Reading a nanobody interface on lysozyme

The surface that concerns us lies on a lysozyme from Acetobacteraceae, where the two ends of the chain come together. Helices near each end offer a mixture of nonpolar and polar side chains, and a C-terminal loop runs alongside. The binder covering it is a nanobody of 118 residues.

Target sequence: MDTSHLAFALISHFEGCRLKPYRCPAGRWSIGYGATRLMDGSAVSQTTKPLTQSDADTLLRRNIATLNDQVAALTAGHALQPYQMAALISFSYNVGITGLKTSTLLRRLLMDDLQGAADEFLRWDKMHLADGSVMESPGLLRRREAERSMFLGQNARS

Starting nanobody: QVQLVESGGGLVQPGGSLRLSCVDSRSLLVLANANWYRQAPGKERELVAALSFFGGTNYADSVKGRFTISRDNAKNTVYLQMRDLKPEDTAVYYCNLELVFLEEEDPWGQGTQVTVSS

Predicted starting complex, target first:
Amino acid sequence: MDTSHLAFALISHFEGCRLKPYRCPAGRWSIGYGATRLMDGSAVSQTTKPLTQSDADTLLRRNIATLNDQVAALTAGHALQPYQMAALISFSYNVGITGLKTSTLLRRLLMDDLQGAADEFLRWDKMHLADGSVMESPGLLRRREAERSMFLGQNARS
Amino acid sequence: QVQLVESGGGLVQPGGSLRLSCVDSRSLLVLANANWYRQAPGKERELVAALSFFGGTNYADSVKGRFTISRDNAKNTVYLQMRDLKPEDTAVYYCNLELVFLEEEDPWGQGTQVTVSS
Repeated sequence: MDTSHLAFALISHFEGCRLKPYRCPAGRWSIGYGATRLMDGSAVSQTTKPLTQSDADTLLRRNIATLNDQVAALTAGHALQPYQMAALISFSYNVGITGLKTSTLLRRLLMDDLQGAADEFLRWDKMHLADGSVMESPGLLRRREAERSMFLGQNARS
Repeated sequence: QVQLVESGGGLVQPGGSLRLSCVDSRSLLVLANANWYRQAPGKERELVAALSFFGGTNYADSVKGRFTISRDNAKNTVYLQMRDLKPEDTAVYYCNLELVFLEEEDPWGQGTQVTVSS
């Protein structure tokens, strides 16, 4: 199994794909599978030109490759399976690499507490809205549950 | 909204070969066990071939050695290669994905007809 294919499948499932610029719930301009920056590094804006589906897929694969390197650096010294890496990449894509870097999740993983690390995914179910408020999101919780299942290599239905 | 589309069915003579394809438009295949089922007129649907997320295969006794299940994750496609076809293989063939990491309904295709007749 290939880490990048697994991460692509998981992220694309939960992010969906919009080929025109849109506002995410946090108020940021986004495009494709929730990207806030284009291939050239420029920020997405209201005037950003629509992507083709191929452009959106390419952008996501580039972002996954970047996150793979960043997650690998943060987890150096720990041999992770491709599905464990993919779960961490999906998580970091959504919450940001700094979110993972400073998380209790990463700390427990580095202590070889894999079950404890897996359970920490579930704590990341809050949405930070554009007006500054914070709310629980059942949609984010479903995503965290899928990421936890993949990290553990377990069927979500057992 | 997830849709599986089977193709490759048709009319074939005994001893012939067909390759069925099942295309997954939403890239869920890589997160799933893949299955082929068939249903002949007046019979219950039966599992023909399975390919697990972790790579194991399983076949109905009636097709072992003649049928091969495979996948191409880059194309989001599951295949059923059928060789040495027999009249008793005549059925509608359905593909199905058993989602492993997602708590959502397992998608099914609408089926493709295979008819083995002289």

All structures and binding effects here are computed, not measured, and may be mistaken. Residues are numbered sequentially along each chain, with no antibody numbering scheme.

At the outset, the binder's CDR1 loop rests L28 and L31 against target H13 and A9. In CDR2, F53 and F54 gather around target M1, while CDR3 reaches target H13, F14 and the stretch from S149 to R157. Each step edits the best design so far, the incumbent.

Is E103R, in CDR3, favourable or unfavourable for binding?

Prediction: favourable. The binder's glutamate merely lies against target A156, whereas arginine forms a hydrogen bond to that residue's backbone. Target E145 is also nearby, so a positive charge plausibly suits this spot better than a negative one. E103R is carried forward.

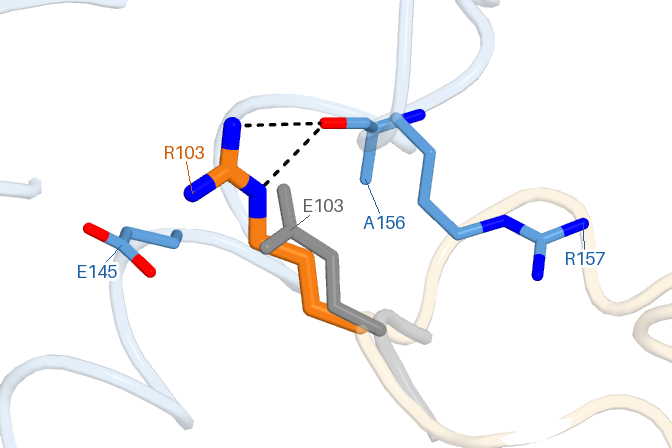
Binder edit E103R beside target E145, A156 and R157, with the old side chain in gray, the new one in orange and target residues in blue. These views use one predicted model apiece and draw its polar contacts as dashes; a bond that most other predictions lack is treated as absent in the text.

Is the variant with L99W and V100L, both in CDR3, worth pursuing for binding?

Prediction: yes, it binds better. Both positions keep their contacts: binder 99 has a backbone hydrogen bond to target R157, and binder 100 touches target N155 while pairing backbones with A156. The gains appear elsewhere, as binder R103 forms a salt bridge with target E145, and binder L28 and E104 settle against target A9 and H13, respectively. The larger side chains may seat the nanobody better, though neither can be credited alone. Both stay.

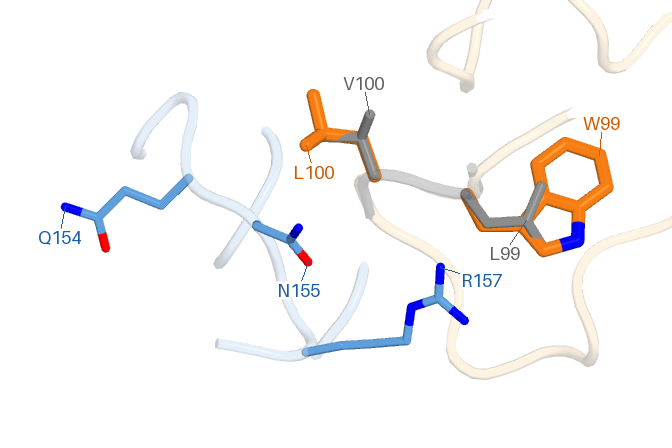
Binder edits L99W and V100L with target Q154, N155 and R157.

Relative to the incumbent, would L100P be expected to raise or lower binding?

Prediction: neither; binding is likely about unchanged. Proline loses the contact with target N155 but keeps the backbone bond to A156, presumably through its carbonyl, since it has no amide hydrogen. Binder F101 gains contact with target Q154, while binder R103 loses its bond to target A156. These changes may roughly cancel, and the incumbent keeps L100.

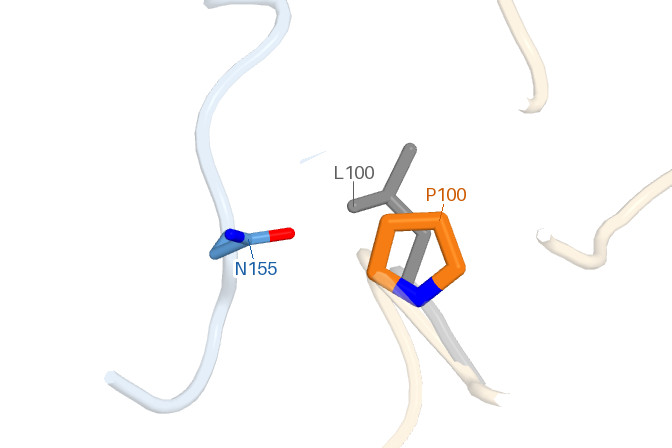
Binder edit L100P next to target N155.

Do F54W in CDR2 and F101S in CDR3 leave the target bound more firmly than the incumbent does?

Prediction: no, far less firmly. In the incumbent, binder F54 leans on target Y83 and G153, and binder F101 covers target S149, M150 and G153. The variant cannot be placed reliably, so its contacts are unknown. Serine removes much nonpolar surface and tryptophan may crowd its neighbours; either could be responsible. Neither is kept.

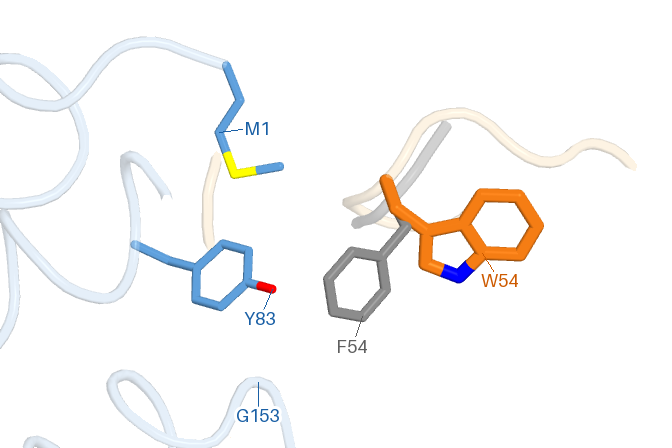
Binder edit F54W, overlaid on the incumbent's pose, with target M1, Y83 and G153.

Is the L31K variant, edited in CDR1, a poorer binder than the incumbent?

Prediction: yes, a much poorer one. Binder L31 nestles against A9 and L10 on the target's N-terminal helix, and with lysine there no dependable binding arrangement emerges. The likely reason is that this nonpolar patch offers a charged group nothing in return for the water it must shed. Leucine stays.

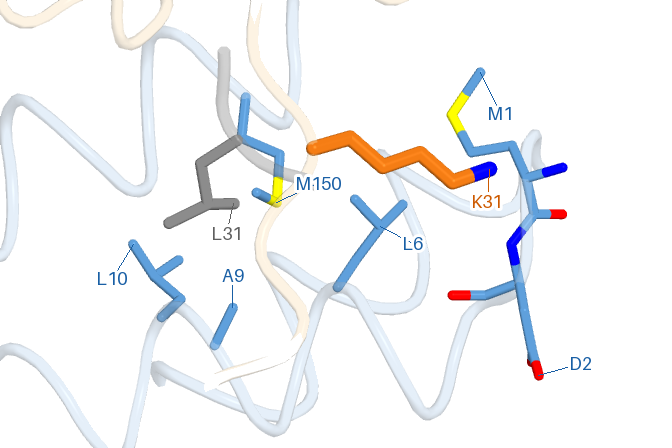
Binder edit L31K, overlaid on the incumbent's pose, with target L6, A9, L10 and M150.

True or false: L31R, F53S and F101L, one edit in each CDR, together strengthen binding?

Prediction: false; binding gets far weaker. The original binder residues all make close contacts: L31 with target A9 and L10, F53 with target M1, L6 and Y83, and F101 with target S149, M150 and G153. The variant's position on the target is uncertain. A charge at 31 recalls the previous step, but two aromatic rings also disappear, so the blame cannot be divided. The incumbent stands.

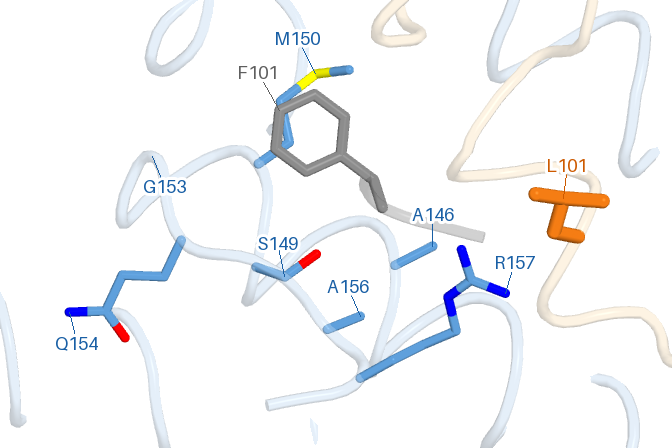
Binder edit F101L, overlaid on the incumbent's pose, with target A146, S149, M150 and G153.

Are S27G and N33D in CDR1, with L100F in CDR3, favourable or unfavourable for binding?

Prediction: favourable. Binder F100 keeps leucine's contact with target N155 and its backbone bond to A156, and also reaches Q154. Binder 27 only grazes target A9 before and after, and binder 33 has no lasting contact in either form. Elsewhere, binder N73 gains a backbone hydrogen bond to target H5, while binder F53 and F54 leave target Y83. The ring's wider coverage is a plausible explanation, but this step does not isolate it. All three edits are carried forward.

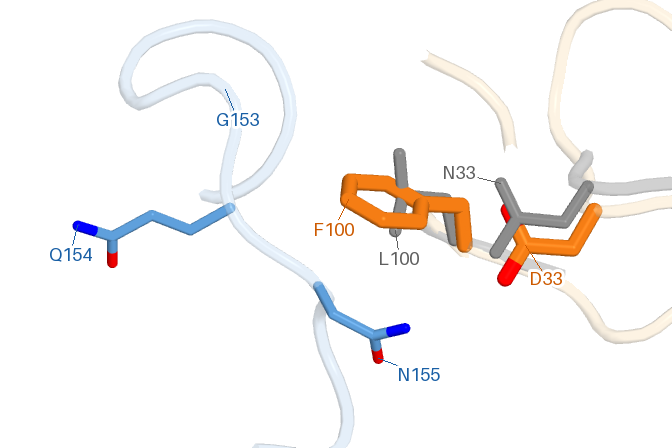
Binder edits L100F and N33D with target G153, Q154 and N155.

Is the variant with A34L in CDR1 and F101V in CDR3 worth pursuing?

Prediction: yes, it binds better. Valine touches target S149 and M150 just as phenylalanine does in the incumbent, so a ring seems unnecessary there. Binder 34 makes no consistent target contact with either side chain.

Around them, binder F54 regains target Y83, binder F100 reaches target G153, and binder W99 recovers a backbone bond to target R157. Binder N73 and E104 lose their backbone bonds to target H5 and R157. Either edit might let the loops settle differently, and both join the incumbent.

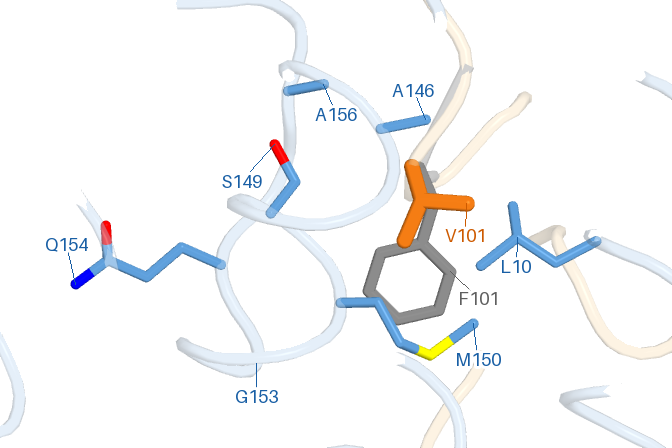
Binder edit F101V among target L10, A146, S149 and M150.

Relative to this incumbent, would F100P be expected to raise or lower binding?

Prediction: lower it, most likely by a lot. Binder F100 lies along target G153, Q154 and N155 and pairs backbones with A156; proline holds none of these. Binder W99 and R103 also lose their bonds to target R157 and A156, and binder V101 shifts from target S149 to A146. New contacts from binder V30 and F54 to target M1 and Q154 apparently cannot compensate.

Recall that proline looks neutral when it replaces leucine in an earlier design. Here it displaces a broader contact and has a different neighbour at 101, so its cost probably depends on context. F100 stays.

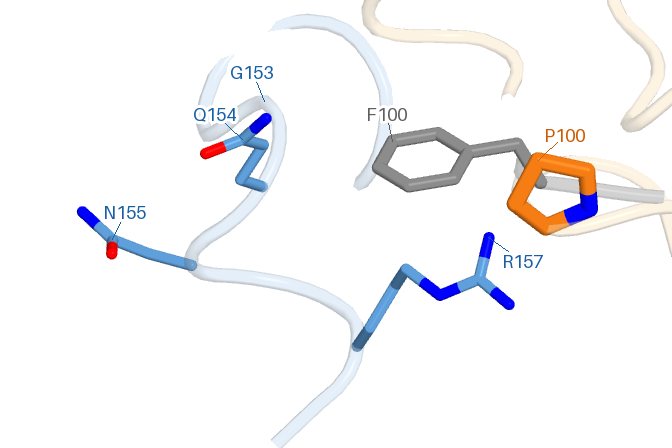
Binder edit F100P with target G153, Q154, N155 and R157.

Do F54D and V101W leave the target bound more firmly than the incumbent does?

Prediction: no, much less firmly. The incumbent sets binder F54 against target Y83 and G153, and binder V101 against target S149 and M150, but the variant yields no trustworthy complex. Aspartate puts a charge where a ring rests, and tryptophan may overfill the space at 101, although phenylalanine fits there in earlier designs. The effects cannot be separated, and both edits are dropped.

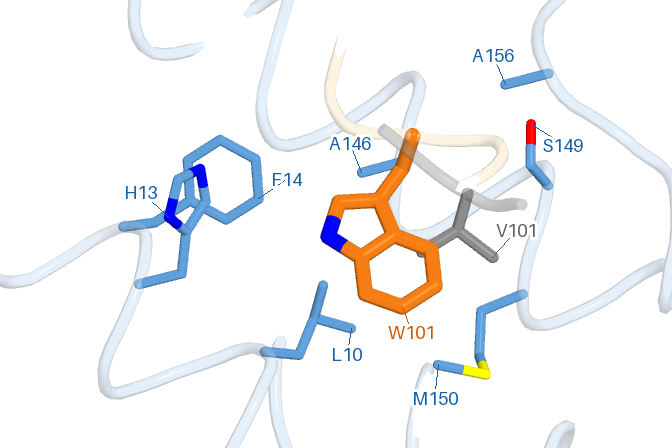
Binder edit V101W, overlaid on the incumbent's pose, with target L10, F14, S149 and M150.

Is the variant with F100L and R103E a poorer binder than the incumbent?

Prediction: yes, far poorer. Leucine at binder 100 keeps target Q154, N155 and the backbone bond to A156, but misses G153. Glutamate at binder 103 gives up arginine's hold on target A156 and brings a negative charge close to target E145. Binder W99 also loses its bond to target R157. Charge repulsion would agree with the first step, though the smaller residue at 100 may contribute. Neither reversal is kept.

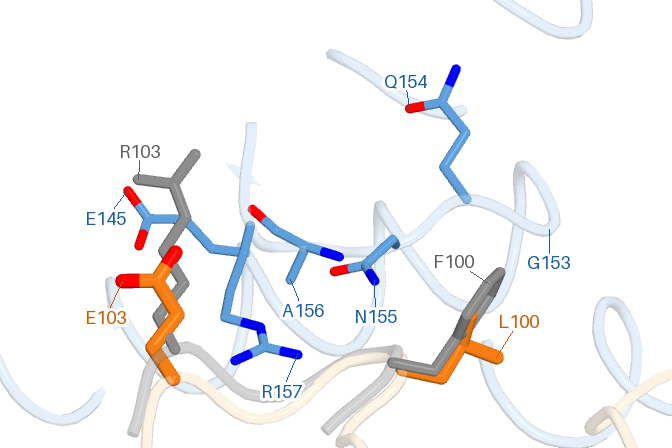
Binder edits F100L and R103E with target E145, G153, N155 and A156.

True or false: F53G with V101S strengthens binding?

Prediction: false; binding gets much weaker. Binder F53 sits among target M1, L6 and M150, and binder V101 also touches that M150, along with target S149. With glycine and serine, the nanobody finds no well-defined seat. Both edits strip nonpolar surface from the same area, which probably matters, and glycine may also loosen CDR2. The incumbent is unchanged.

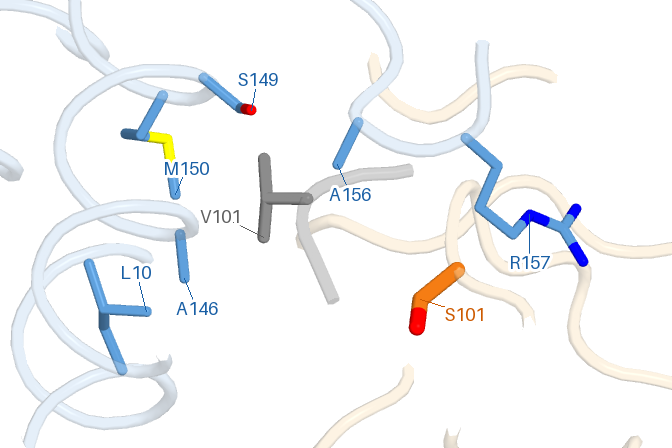
Binder edit V101S, overlaid on the incumbent's pose, with target L10, A146, S149 and M150.

Is F53L alone favourable or unfavourable for binding?

Prediction: unfavourable. Leucine still touches target M1 but loses L6 and M150. Binder R26 loses a hydrogen bond to target H13, while binder V30 and V101 pick up target M1 and A146. Being nonpolar is apparently not enough at 53; the reach and flat face of a ring seem to matter. F53 stays.

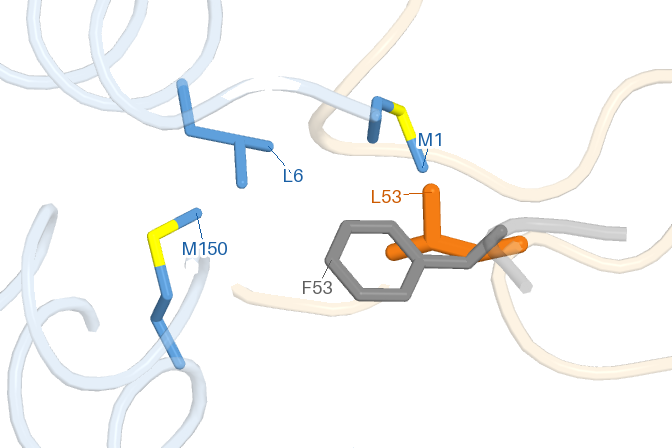
Binder edit F53L with target M1, L6 and M150.

Is the D106E variant, edited in CDR3, worth pursuing for binding?

Prediction: no, it binds far worse. Binder D106 forms a salt bridge with target R157. Glutamate preserves the charge and adds just one methylene group, yet the variant cannot be positioned with any assurance. The bridge may need the shorter side chain's geometry, but the contacts do not explain so large a loss. Aspartate is retained.

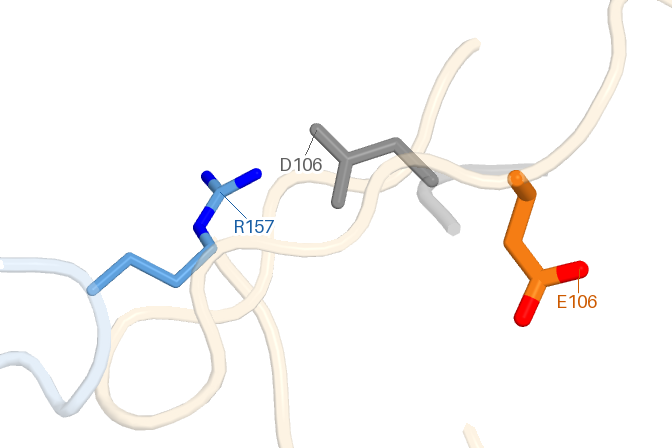
Binder edit D106E, overlaid on the incumbent's pose, with target R157.

Would L31I in CDR1 with L102Q in CDR3 be expected to raise or lower binding?

Prediction: lower it sharply, most likely. Binder L31 meets target A9 and L10, and binder L102 meets H13 and F14 further along the same target helix. There is no reliable picture of the new contacts. Isoleucine branches closer to the backbone, and glutamine puts a polar amide against aromatic rings, so either could spoil the fit. Both leucines remain.

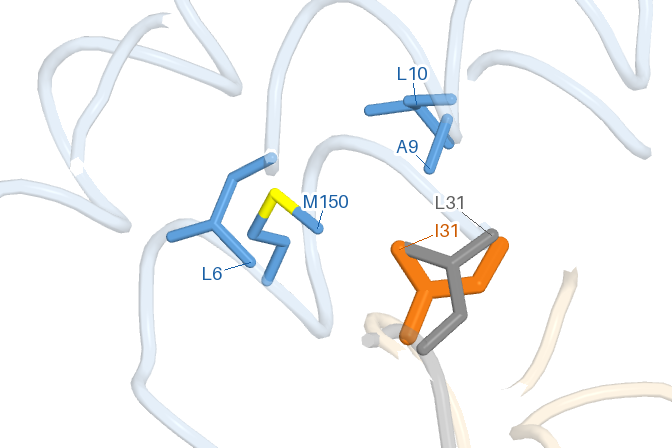
Binder edit L31I with target L6, A9, L10 and M150.

Do F53L, L102T and R103K leave the target bound more firmly than the incumbent does?

Prediction: no, far less firmly. At stake are binder F53 on target M1, L6 and M150, binder L102 on target H13 and F14, and binder R103's bond to target A156. How the variant would sit is unresolved. F53L alone costs less, which suggests that the shorter threonine, the loss of arginine's guanidinium group, or both add to the damage. None is adopted.

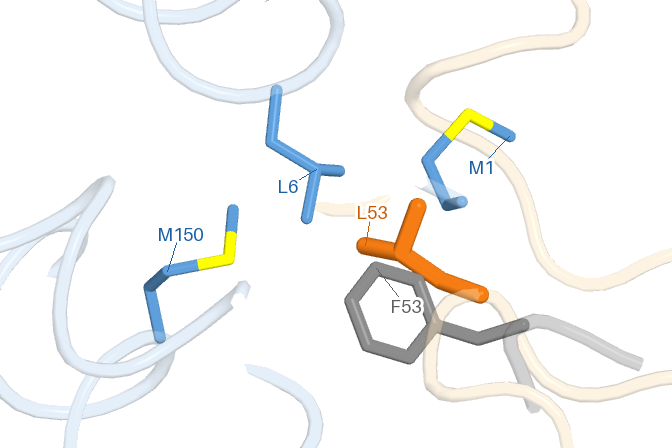
Binder edit F53L beside target M1, L6 and M150.

Is the variant with F53Y in CDR2 and E98S in CDR3 a poorer binder than the incumbent?

Prediction: no, a roughly equivalent one. Tyrosine keeps target M1 and L6 but loses M150. Serine at binder 98 forms a hydrogen bond to target R157, which glutamate only brushes. This fits a preference for a ring at 53, although a gain from one edit could hide a loss from the other. The incumbent holds its place.

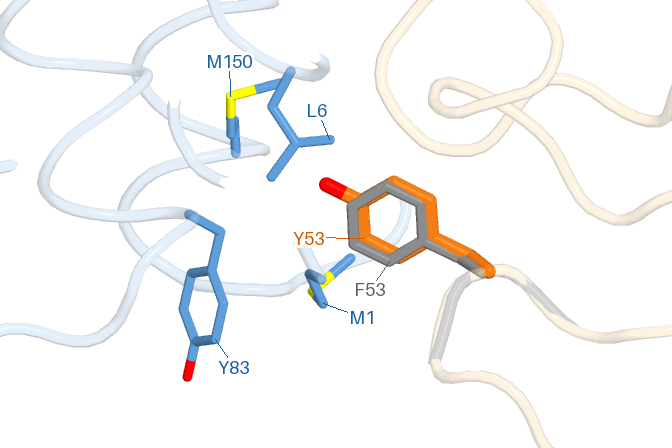
Binder edit F53Y with target M1, L6, Y83 and M150.

True or false: L28I and L31V in CDR1, with F100M in CDR3, strengthen binding?

Prediction: false; binding gets far weaker. In the incumbent, binder L28 touches target A9 and H13, binder L31 touches target A9 and L10, and binder F100 follows the target loop from G153 to A156. Every replacement is nonpolar, yet no convincing complex results. Shape is the likely issue, whether earlier branching in CDR1 or the missing ring at 100. These edits are set aside.

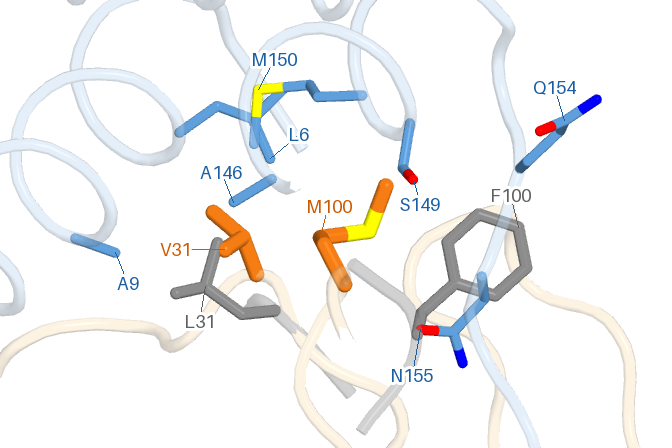
Binder edits F100M and L31V with target L6, A9, M150, Q154 and N155.

The best design overall is therefore the incumbent from the eighth step, carrying S27G, N33D, A34L, L99W, V100F, F101V and E103R. It is predicted to bind far better than the starting nanobody, and its interface is modelled with confidence.

Final nanobody: QVQLVESGGGLVQPGGSLRLSCVDSRGLLVLADLNWYRQAPGKERELVAALSFFGGTNYADSVKGRFTISRDNAKNTVYLQMRDLKPEDTAVYYCNLEWFVLREEDPWGQGTQVTVSS

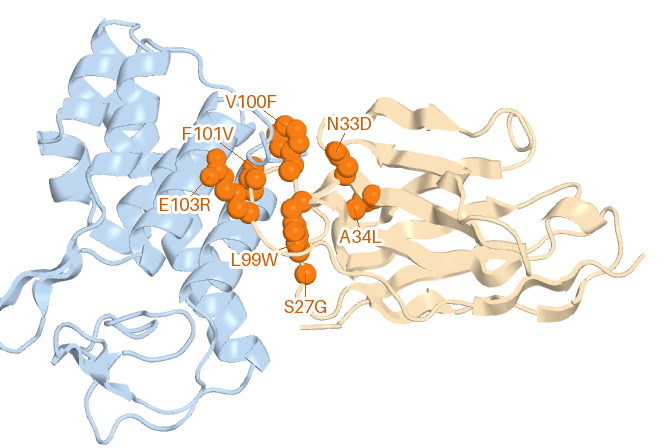
The whole final complex, with the target in pale blue, the binder in pale orange and the side chains that differ from the start as orange spheres.

So what does this target want from a binder? Over its N-terminal helix, the predictions favour leucines at binder 28, 31 and 102. Lysine at 31 is strongly disfavoured on its own, while the other replacements at these positions fare badly in combinations. In CDR2, they favour an aromatic ring at 53 against target M1 and L6 and, on evidence from combined edits only, phenylalanine at 54 beside target Y83 and G153.

Over the target's C-terminal end, the favoured CDR3 has tryptophan at 99, phenylalanine at 100 with its backbone paired to target A156, and a compact valine at 101 on target S149 and M150, though each arrives alongside other edits. Single edits support arginine at binder 103, near target A156 and E145, and aspartate at binder 106, facing target R157.

The predictions argue against charged or very small residues at the nonpolar contacts, a negative charge at binder 103, and proline in place of binder F100. They also counsel caution with seemingly conservative swaps, since length and shape appear to matter here even when charge or nonpolar character is preserved.